Side-chain swaps in a minibinder against a Streptomyces PH domain-containing protein

The target sequence, possibly one domain of the protein: MTLTQHDSLSGTLHSLLTDRTVRERNKELARSLVADGYPELTCESLLADGDRVTVRATVANGESRWSLIAEIRFDGAGKVAEYHDFLVPAVVQRA

The starting binder, 71 residues long: SAIERLYRKLAENLAPGVSARLRREGDYYLLAIYRDGRPTSVIVASADDGYVFSLRGEGEEEIEAARRRLQ

Modelled complex:
């Protein structure tokens, strides 16, 4: 049990740290993707769950403001496997 | 436009088997996302007022239905 259990615990810790690293990578990829698509974007939150990231943001377009919610799934290489967004009008604001 | 920038960035970062098409239909754009040849999302924008909504669906019939609702 000693060497086998020690190796299993080490492998479990490595997997947990790797999973967190992947989630943080995916958050940054998602932030970058939506920010490049919507130049006047303020990111309000990023939530990673498994291979999915949910982005909530505010997008400005002149005097108009919009709420963006994007759901993005990434494959193991960090490429976009799914992309959905919802952009709804918010309160109109003066520039 | 914002949807054109989004299309460009998506196209650079799509996983294998995933594709995106951007079509202009009069005064609006349709950005369709496909997985293994089947549509999984359609994002619709009007260039004039920045309005965007998305639909989940399969096939060109759902995309056409979305286009008709914009007219």
């Amino acid at each position: 049990m000693t060497l086998t259990q020690h190796d299993s615990l080490s492998g479990t810790l490595h997997s947990l740290l790797t999973d967190r690293t992947v989630r943080e990578r995916n958050k940054e990829l998602a932030r970058s993707l939506v920010a490049d698509g919507y130049p006047e974007l303020t990111c309000e939150s990023l939530l990673a769950d498994g291979d999915r990231v949910t982005v909530r943001a505010t997008v400005a377009n002149g005097e108009s403001r919009w709420s963006l919610i994007a759901e993005i799934r990434f494959d193991g290489a960090g490429k976009v496997a799914e992309y959905h967004d919802f952009l709804v009008p918010a309160v109109v604001q003066r520039a | 436009s914002a949807i054109e920038r989004l299309y460009r960035k998506l196209a650079e970062n799509l996983a294998p088997g995933v594709s995106a098409r951007l079509r202009r239909e009069g005064d609006y754009y349709l950005l369709a996302i496909y997985r293994d040849g089947r549509p999984t999302s359609v994002i619709v924008a009007s260039a004039d007022d920045g309005y965007v909504f998305s639909l989940r669906g399969e096939g060109e019939e759902e995309i056409e239905a979305a286009r008709r609702r914009l007219q």

The site on the target combined a helix carrying Leu33, Asp36 and Gly37, a loop with Tyr38 and Pro39, and a strand stretch from Lys79 to Leu87, with Asn61, Trp66 and Glu71 nearby. The binder met it with its first helix, the following loop and its own strands. All structures and outcomes here were computed, with a predicted interface score deciding each verdict in place of an experiment. Each trial made several swaps in the working design, the best binder so far.

Trial 1. The swaps were p.Ala2Gly, p.Lys9Leu, p.Thr40Ile and p.Asp49Gln. Binder Ala2 had rested on target Tyr38 and Lys9 had formed a salt bridge with target Asp36, while Thr40 and Asp49 only grazed the target. The variant ranked worse and could not be placed reliably. Leucine cannot pair with a carboxylate, so losing the bridge may have contributed.

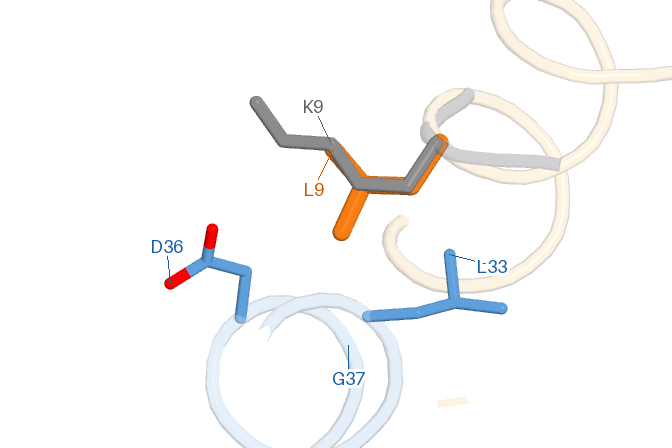
The p.Lys9Leu swap near target Leu33, Asp36 and Gly37, with the old side chain gray, the new one orange and target residues blue. Dashes in these pictures mark polar contacts in a single prediction; the text follows the consensus of the predictions, so the two can differ.

Trial 2. This trial combined p.Ala2Tyr, p.Leu10Val, p.Val52Tyr and p.Ser54Ala. Besides the Ala2 contact, binder Leu10 had lain against target Leu33 and Tyr83, Val52 against Leu87, and Ser54 had hydrogen-bonded to the target's Asp85 backbone. The calculation strongly disfavored the variant, leaving its position uncertain. Valine's shorter reach and the loss of the serine hydroxyl were both plausible costs.

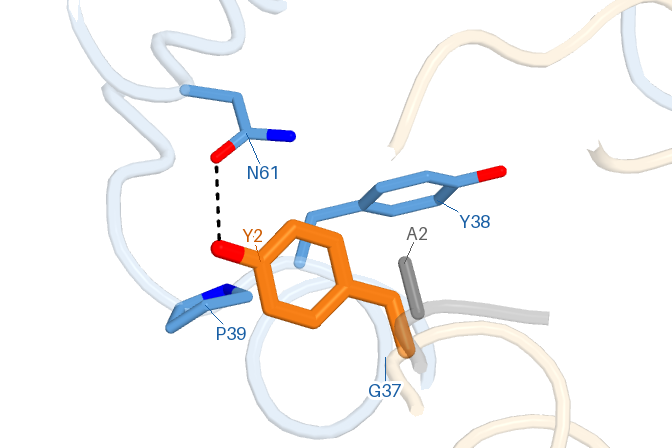
The p.Ala2Tyr swap near target Gly37, Tyr38 and Pro39.

Trial 3. Next came p.Arg5Gln, p.Leu10Phe, p.Asn13Glu and p.Tyr51Arg. Binder Arg5 had touched target Gly37 and Pro39, Leu10 had met Leu33 and Tyr83, Asn13 had shared a backbone hydrogen bond with Val80, and Tyr51 had leaned on Trp66. The variant ranked far worse, with no trustworthy binding geometry. A rigid ring may have fitted poorly in place of Leu10, and arginine offered the target's tryptophan no aromatic partner.

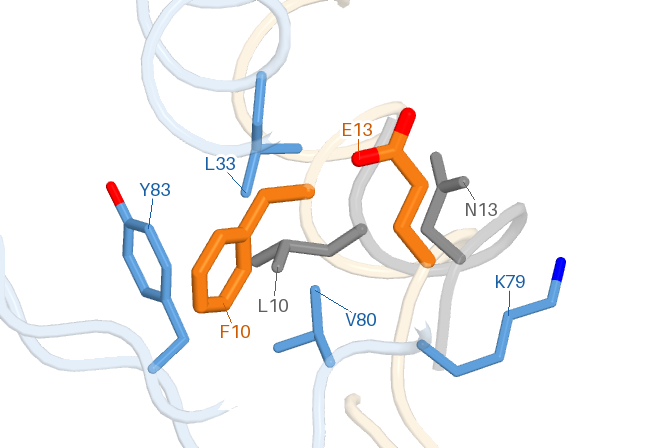
The p.Leu10Phe and p.Asn13Glu swaps, overlaid on the earlier pose near target Leu33, Val80 and Tyr83.

Trial 4. The swaps p.Ala2Gly, p.Leu10Ala, p.Leu14Tyr and p.Val52Phe altered nonpolar contacts with target Tyr38, Leu33 and Tyr83, Val80, and Leu87, respectively. The result was expected to be a much weaker binder, and no dependable pose emerged. Two side chains shrank and two grew, so both gaps and crowding were possible.

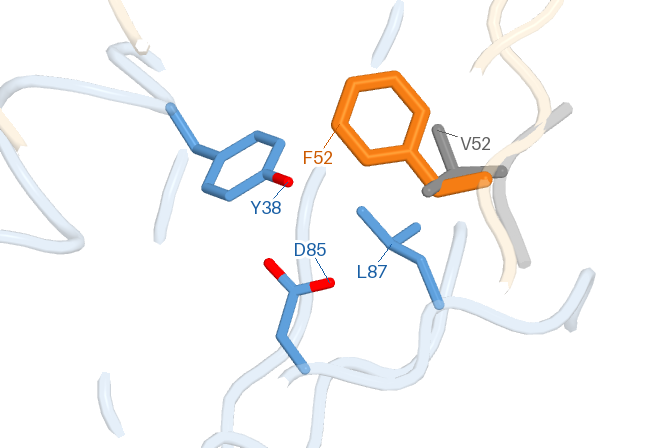
The p.Val52Phe swap, overlaid on the earlier pose near target Tyr38, Asp85 and Leu87.

Trial 5. This variant carried p.Leu6Arg, p.Ala15Leu and p.Arg35Lys. Binder Leu6 had contacted target Tyr38 and Tyr83. Ala15 had nestled against target Asp75, Lys79 and Ala81, its backbone bonded to Val80, and Arg35 had paired with target Glu82, close to the like-charged Arg73. The modelled interface deteriorated sharply and lost any clear arrangement. Charge at a nonpolar contact, or bulk where two backbones met, could have been responsible.

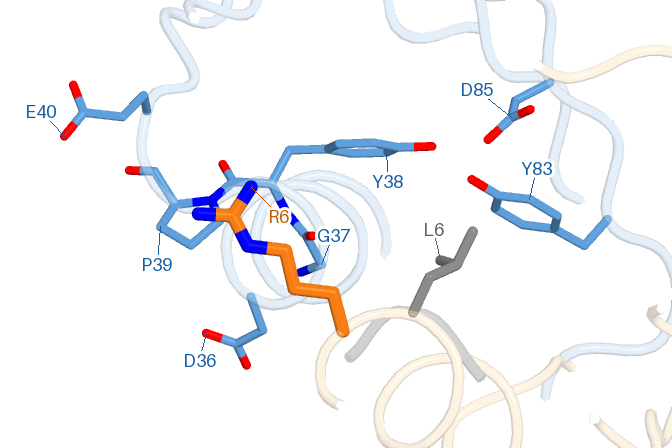
The p.Leu6Arg swap, overlaid on the earlier pose near target Tyr38, Tyr83 and Asp85.

Trial 6. Here the swaps were p.Leu10Trp, p.Arg35Asp, p.Tyr51Met and p.Arg56Gln. The first three residues had engaged target Leu33 and Tyr83, Glu82, and Trp66, while binder Arg56 had hydrogen-bonded to target His84. The variant was far inferior by the score, and its placement was unresolved. Aspartate may have repelled target Glu82, and tryptophan may have overfilled the space that leucine had occupied.

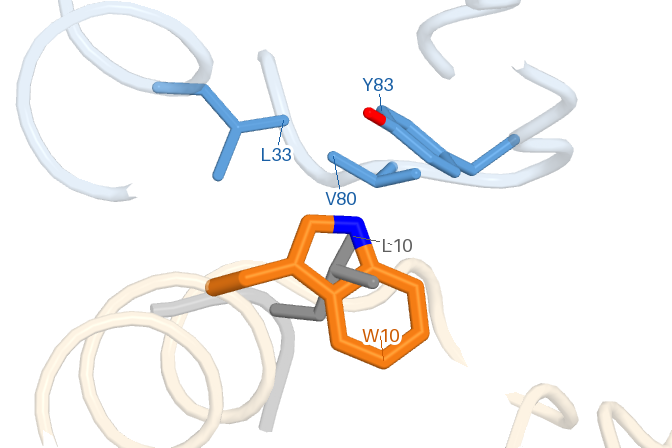
The p.Leu10Trp swap, overlaid on the earlier pose near target Leu33, Val80 and Tyr83.

Trial 7. The set comprised p.Arg5His, p.Asn13Tyr, p.Leu14Val and p.Gly50Pro. Binder Arg5 had met target Gly37 and Pro39, Asn13 and Leu14 had both engaged Val80, and Gly50 had skimmed Trp66. It ranked worse, without a reliable pose. Proline restricts the backbone and valine favors extended conformations, so either binder loop might have changed shape.

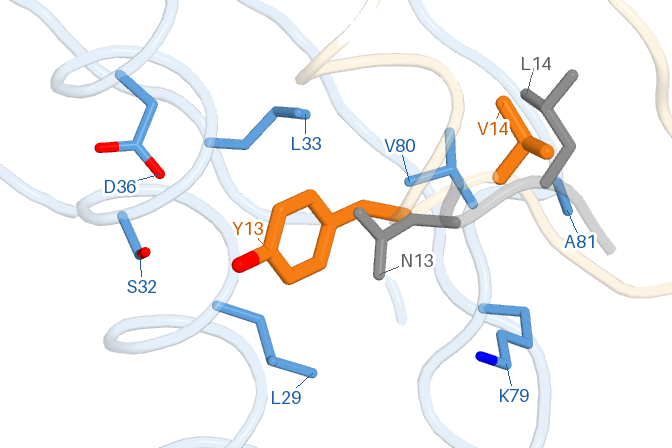
The p.Asn13Tyr and p.Leu14Val swaps, overlaid on the earlier pose near target Leu33, Lys79 and Val80.

Trial 8. This trial made p.Leu6Phe, p.Gly50Glu and p.Glu58Asp. Binder Leu6 had touched target Tyr38 and Tyr83, Gly50 had grazed Trp66, and Glu58 had no steady partner. The ranking was essentially unchanged, and the starting binder remained the working design. Phe6 contacted target Leu33, Gly37 and Tyr83, and Glu50 made a backbone hydrogen bond to target Asn61. Binder Leu10 shifted from target Tyr83 to Val80, which Leu14 no longer touched. Position 6 apparently had room for a ring, with gains and losses perhaps cancelling.

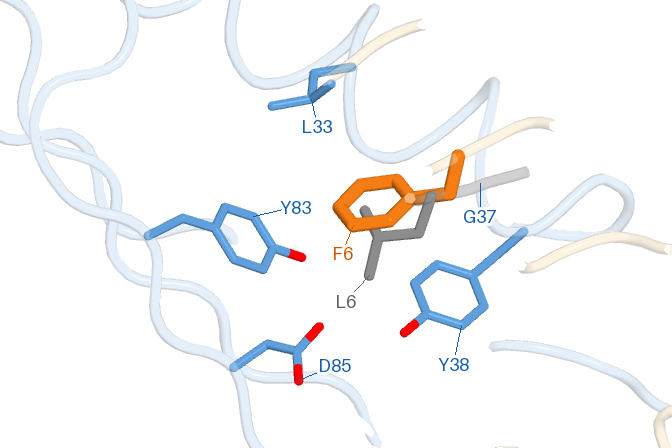
The p.Leu6Phe swap near target Leu33, Gly37, Tyr38 and Tyr83.

Trial 9. The swaps were p.Arg23Glu, p.Ser46Asp, p.Gly50Asn and p.Glu62Ala. Only Gly50 had touched the target, and only lightly, at Trp66. The modelled interface improved, and this variant became the working design. Asn50 brushed target Asn61 and Trp66, while the other new residues made no steady contact. Binder Leu6, Ile33 and Ile43 gained contacts with target Gly37, Tyr83 and Asp85, respectively, although Ala2 left Tyr38. The benefit may have come indirectly, from the binder settling differently, and could not be assigned to one swap.

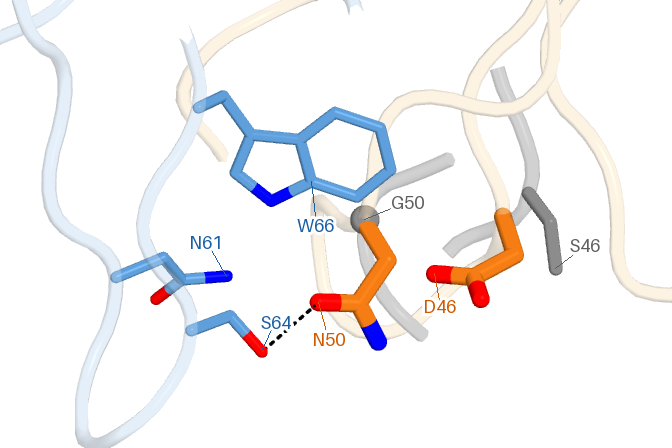
The p.Gly50Asn and p.Ser46Asp swaps near target Asn61, Ser64 and Trp66.

Trial 10. The working design received p.Glu12Lys, p.Leu14Ala, p.Ile33Ala and p.Arg56Gln. Binder Glu12 had grazed target Lys79, Leu14 and Ile33 had rested on Val80 and Tyr83, and Arg56 had lain against His84 while forming a salt bridge with Glu71. The calculation disfavored the variant. Both alanines kept only faint contact, and Lys12 stayed near target Lys79. Gln56 reached the target's Asp85 backbone and Phe86, but binder Ser54 lost its bond to that backbone. Thinner nonpolar packing and the missing salt bridge probably outweighed the new contacts.

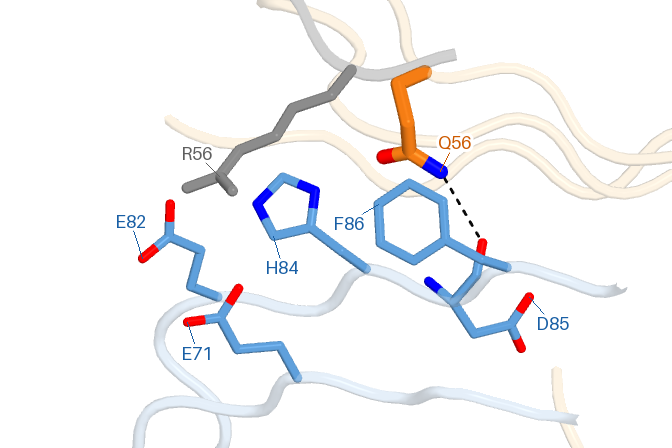
The p.Arg56Gln swap near target Glu71, His84, Asp85 and Phe86.

Trial 11. This variant combined p.Ala15Gly, p.Val18Leu, p.Ile33Asp and p.Arg35Tyr. Binder Ala15 had bonded to the target's Val80 backbone and, like Val18, touched Ala81. Ile33 had covered target Tyr83, and Arg35 now only skimmed Glu82. The variant ranked far worse and had no credible pose. Glycine may have loosened the loop, and aspartate put a charge where a hydrocarbon had met an aromatic ring.

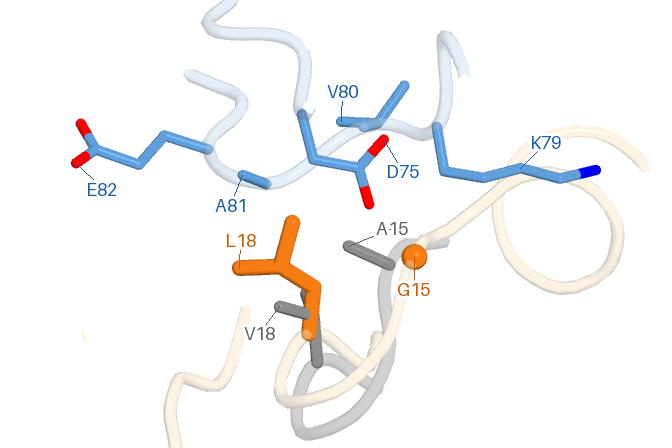
The p.Ala15Gly and p.Val18Leu swaps, overlaid on the earlier pose near target Asp75, Val80 and Ala81.

Trial 12. The swaps were p.Leu14Asp, p.Ile43Leu, p.Tyr51Arg and p.Arg56Leu. The old residues had contacted target Val80, Tyr83 and Asp85, Trp66 and Leu87, and Glu71 and His84, respectively. A much weaker binder was predicted, with an uncertain orientation. Two largely nonpolar contacts acquired charges while a salt bridge lost its charge, a likely mismatch in each place.

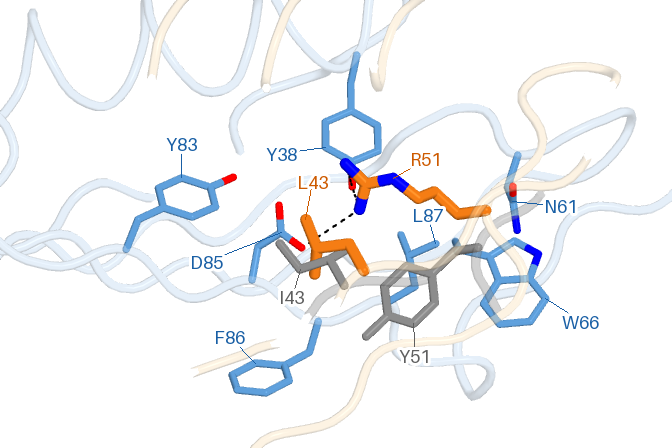
The p.Tyr51Arg and p.Ile43Leu swaps near target Trp66, Tyr83, Asp85 and Leu87.

Trial 13. This trial made p.Arg5Val, p.Leu10Arg, p.Ala15Met and p.Tyr51Phe. Binder Arg5 had touched target Pro39, Leu10 had met Leu33 and Tyr83, Ala15 had adjoined Val80 and Ala81, and Tyr51 had covered Trp66 and Leu87. The variant was far inferior by the score and could not be positioned with confidence. Arginine probably suited the nonpolar patch poorly, and methionine may have crowded the backbone pairing.

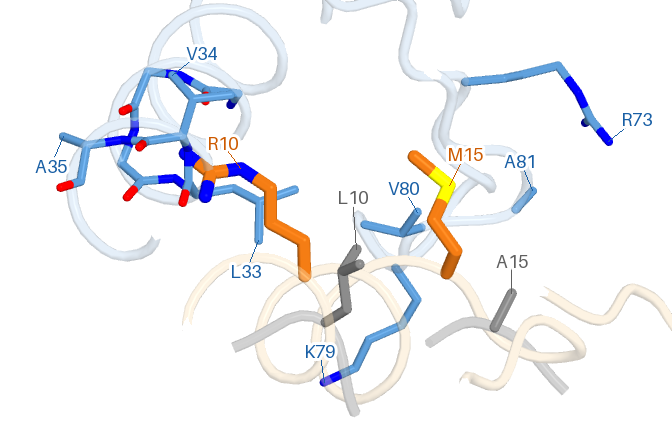
The p.Ala15Met and p.Leu10Arg swaps, overlaid on the earlier pose near target Leu33, Val80 and Ala81.

Trial 14. The swaps were p.Ala15Ile, p.Asp48Tyr and p.Arg56Glu. Binder Ala15 had sat close against target Val80 and Ala81, Asp48 had grazed Asn61, and Arg56 had paired with Glu71. The modelled interface deteriorated greatly, leaving no dependable structure. Branched isoleucine may not have fitted at position 15, and glutamate would be expected to repel target Glu71.

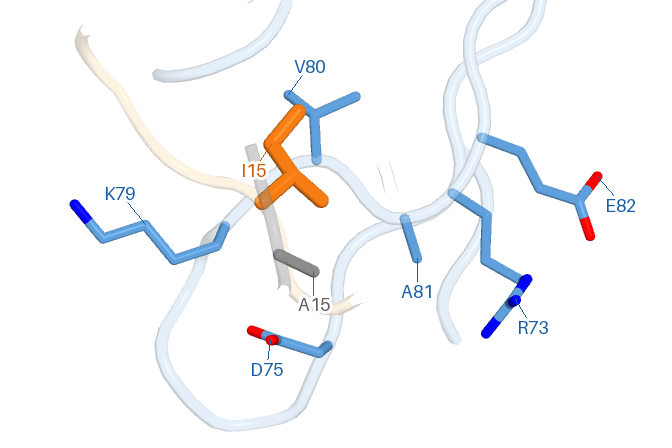
The p.Ala15Ile swap, overlaid on the earlier pose near target Asp75, Val80 and Ala81.

Trial 15. This variant carried p.Ser1Met, p.Glu12Ala and p.Gly17Asp. Binder Ser1 and Gly17 had no steady partners, and Glu12 had skimmed target Lys79. It ranked far better and became the working design. Met1 lay against target Tyr38, Ala12 still grazed Lys79, and Asp17 had no steady contact. Binder Ala2 gained a backbone hydrogen bond with target Gly37, Arg5 a salt bridge with Asp36, and Lys9 a hydrogen bond to Ser32, while Ala15 lost touch with Lys79. Methionine against the aromatic ring may have anchored the start of the helix, though its effect was not isolated.

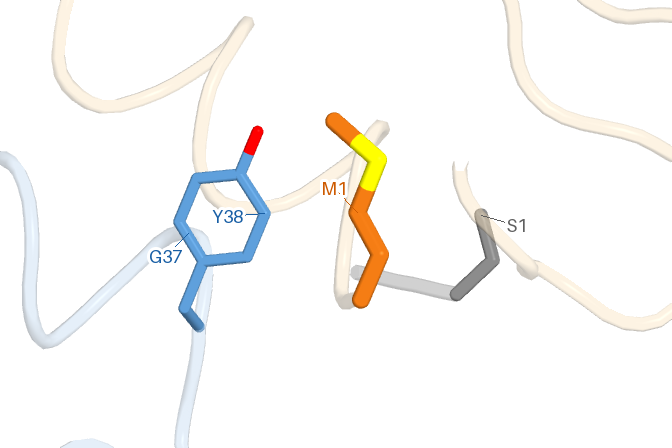
The p.Ser1Met swap near target Gly37 and Tyr38, with the old binder overlaid on the new pose.

Trial 16. Next came p.Asn13Gln, p.Ser41Val and p.Arg56Thr. Binder Asn13 and Ser41 had hydrogen-bonded to the target backbone at Val80 and Tyr83, and Arg56 had engaged Glu71 and His84. The variant was expected to be a weaker binder. Gln13 kept the backbone bond and added packing against target Val80, but Val41 and Thr56 made only glancing contacts. Losing the serine hydroxyl and the arginine's reach and charge was the likelier cost.

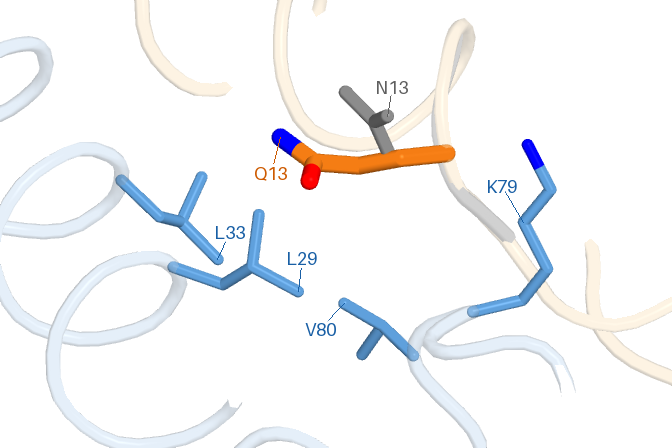
The p.Asn13Gln swap near target Leu33, Lys79 and Val80.

Trial 17. The swaps were p.Ala15Ser, p.Tyr51Phe and p.Arg56His. Binder Ala15 had met target Val80 and Ala81, and Arg56 had held Glu71 and His84. Tyr51 had covered target Trp66 and Leu87 and hydrogen-bonded to Asn61 and the Leu87 backbone. The calculation strongly disfavored the variant. Ser15 kept its contacts and added a bond to target Asp75. Phe51 touched target Tyr38 and Leu87 but lost Trp66 and both hydrogen bonds, and His56 met His84 and Phe86 without a salt bridge. Binder Met1 and Ala2 also lost their hold, suggesting that the missing polar anchors let the binder shift.

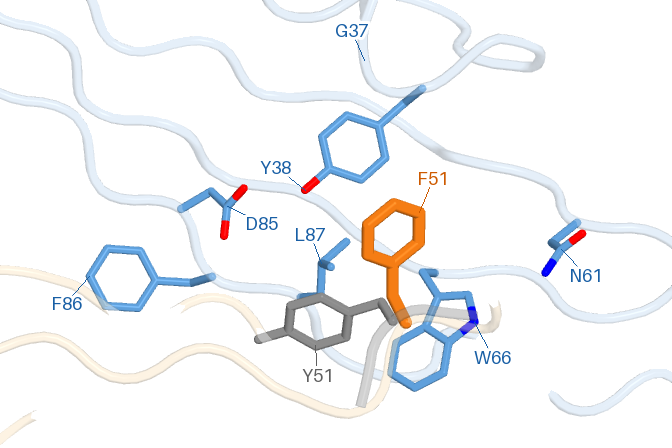
The p.Tyr51Phe swap near target Tyr38, Asn61, Trp66 and Leu87.

The best design was that of trial 15, which also carried the swaps of trial 9. It ranked far better than the start, with a confidently predicted interface.

Its sequence: MAIERLYRKLAANLAPDVSARLEREGDYYLLAIYRDGRPTSVIVADADDNYVFSLRGEGEEAIEAARRRLQ

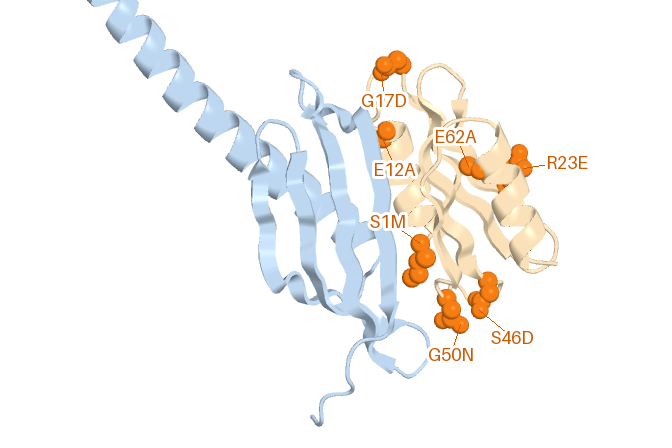
The final complex, with the target pale blue, the binder pale orange and side chains that differ from the start as orange spheres.

Because swaps always came in groups, the preferences at individual positions are inferences. The predictions favored nonpolar binder residues over target Leu33, Val80 and Tyr83: leucine at 10 and 14, isoleucine at 33 and 43, and leucine at 6, where phenylalanine also appeared tolerable. Along the target's helix and loop, they favored Met1 against Tyr38, with Arg5 and Lys9 pairing with Asp36. Backbone bonds from binder Asn13 and Ala15 to target Val80, and the hydroxyls of Ser41 and Ser54, held the target's strand. Binder Tyr51 supplied a ring and a hydroxyl near target Trp66 and Leu87, and Arg56 a long, positive side chain for target Glu71 and His84.

The calculation disfavored every variant that replaced binder Leu10, Leu14, Ala15, Tyr51 or Arg56. It argued against charges on the nonpolar patch, bulk beside the paired backbones and broken salt bridges, and favored keeping this core intact while changing residues at or beyond its rim.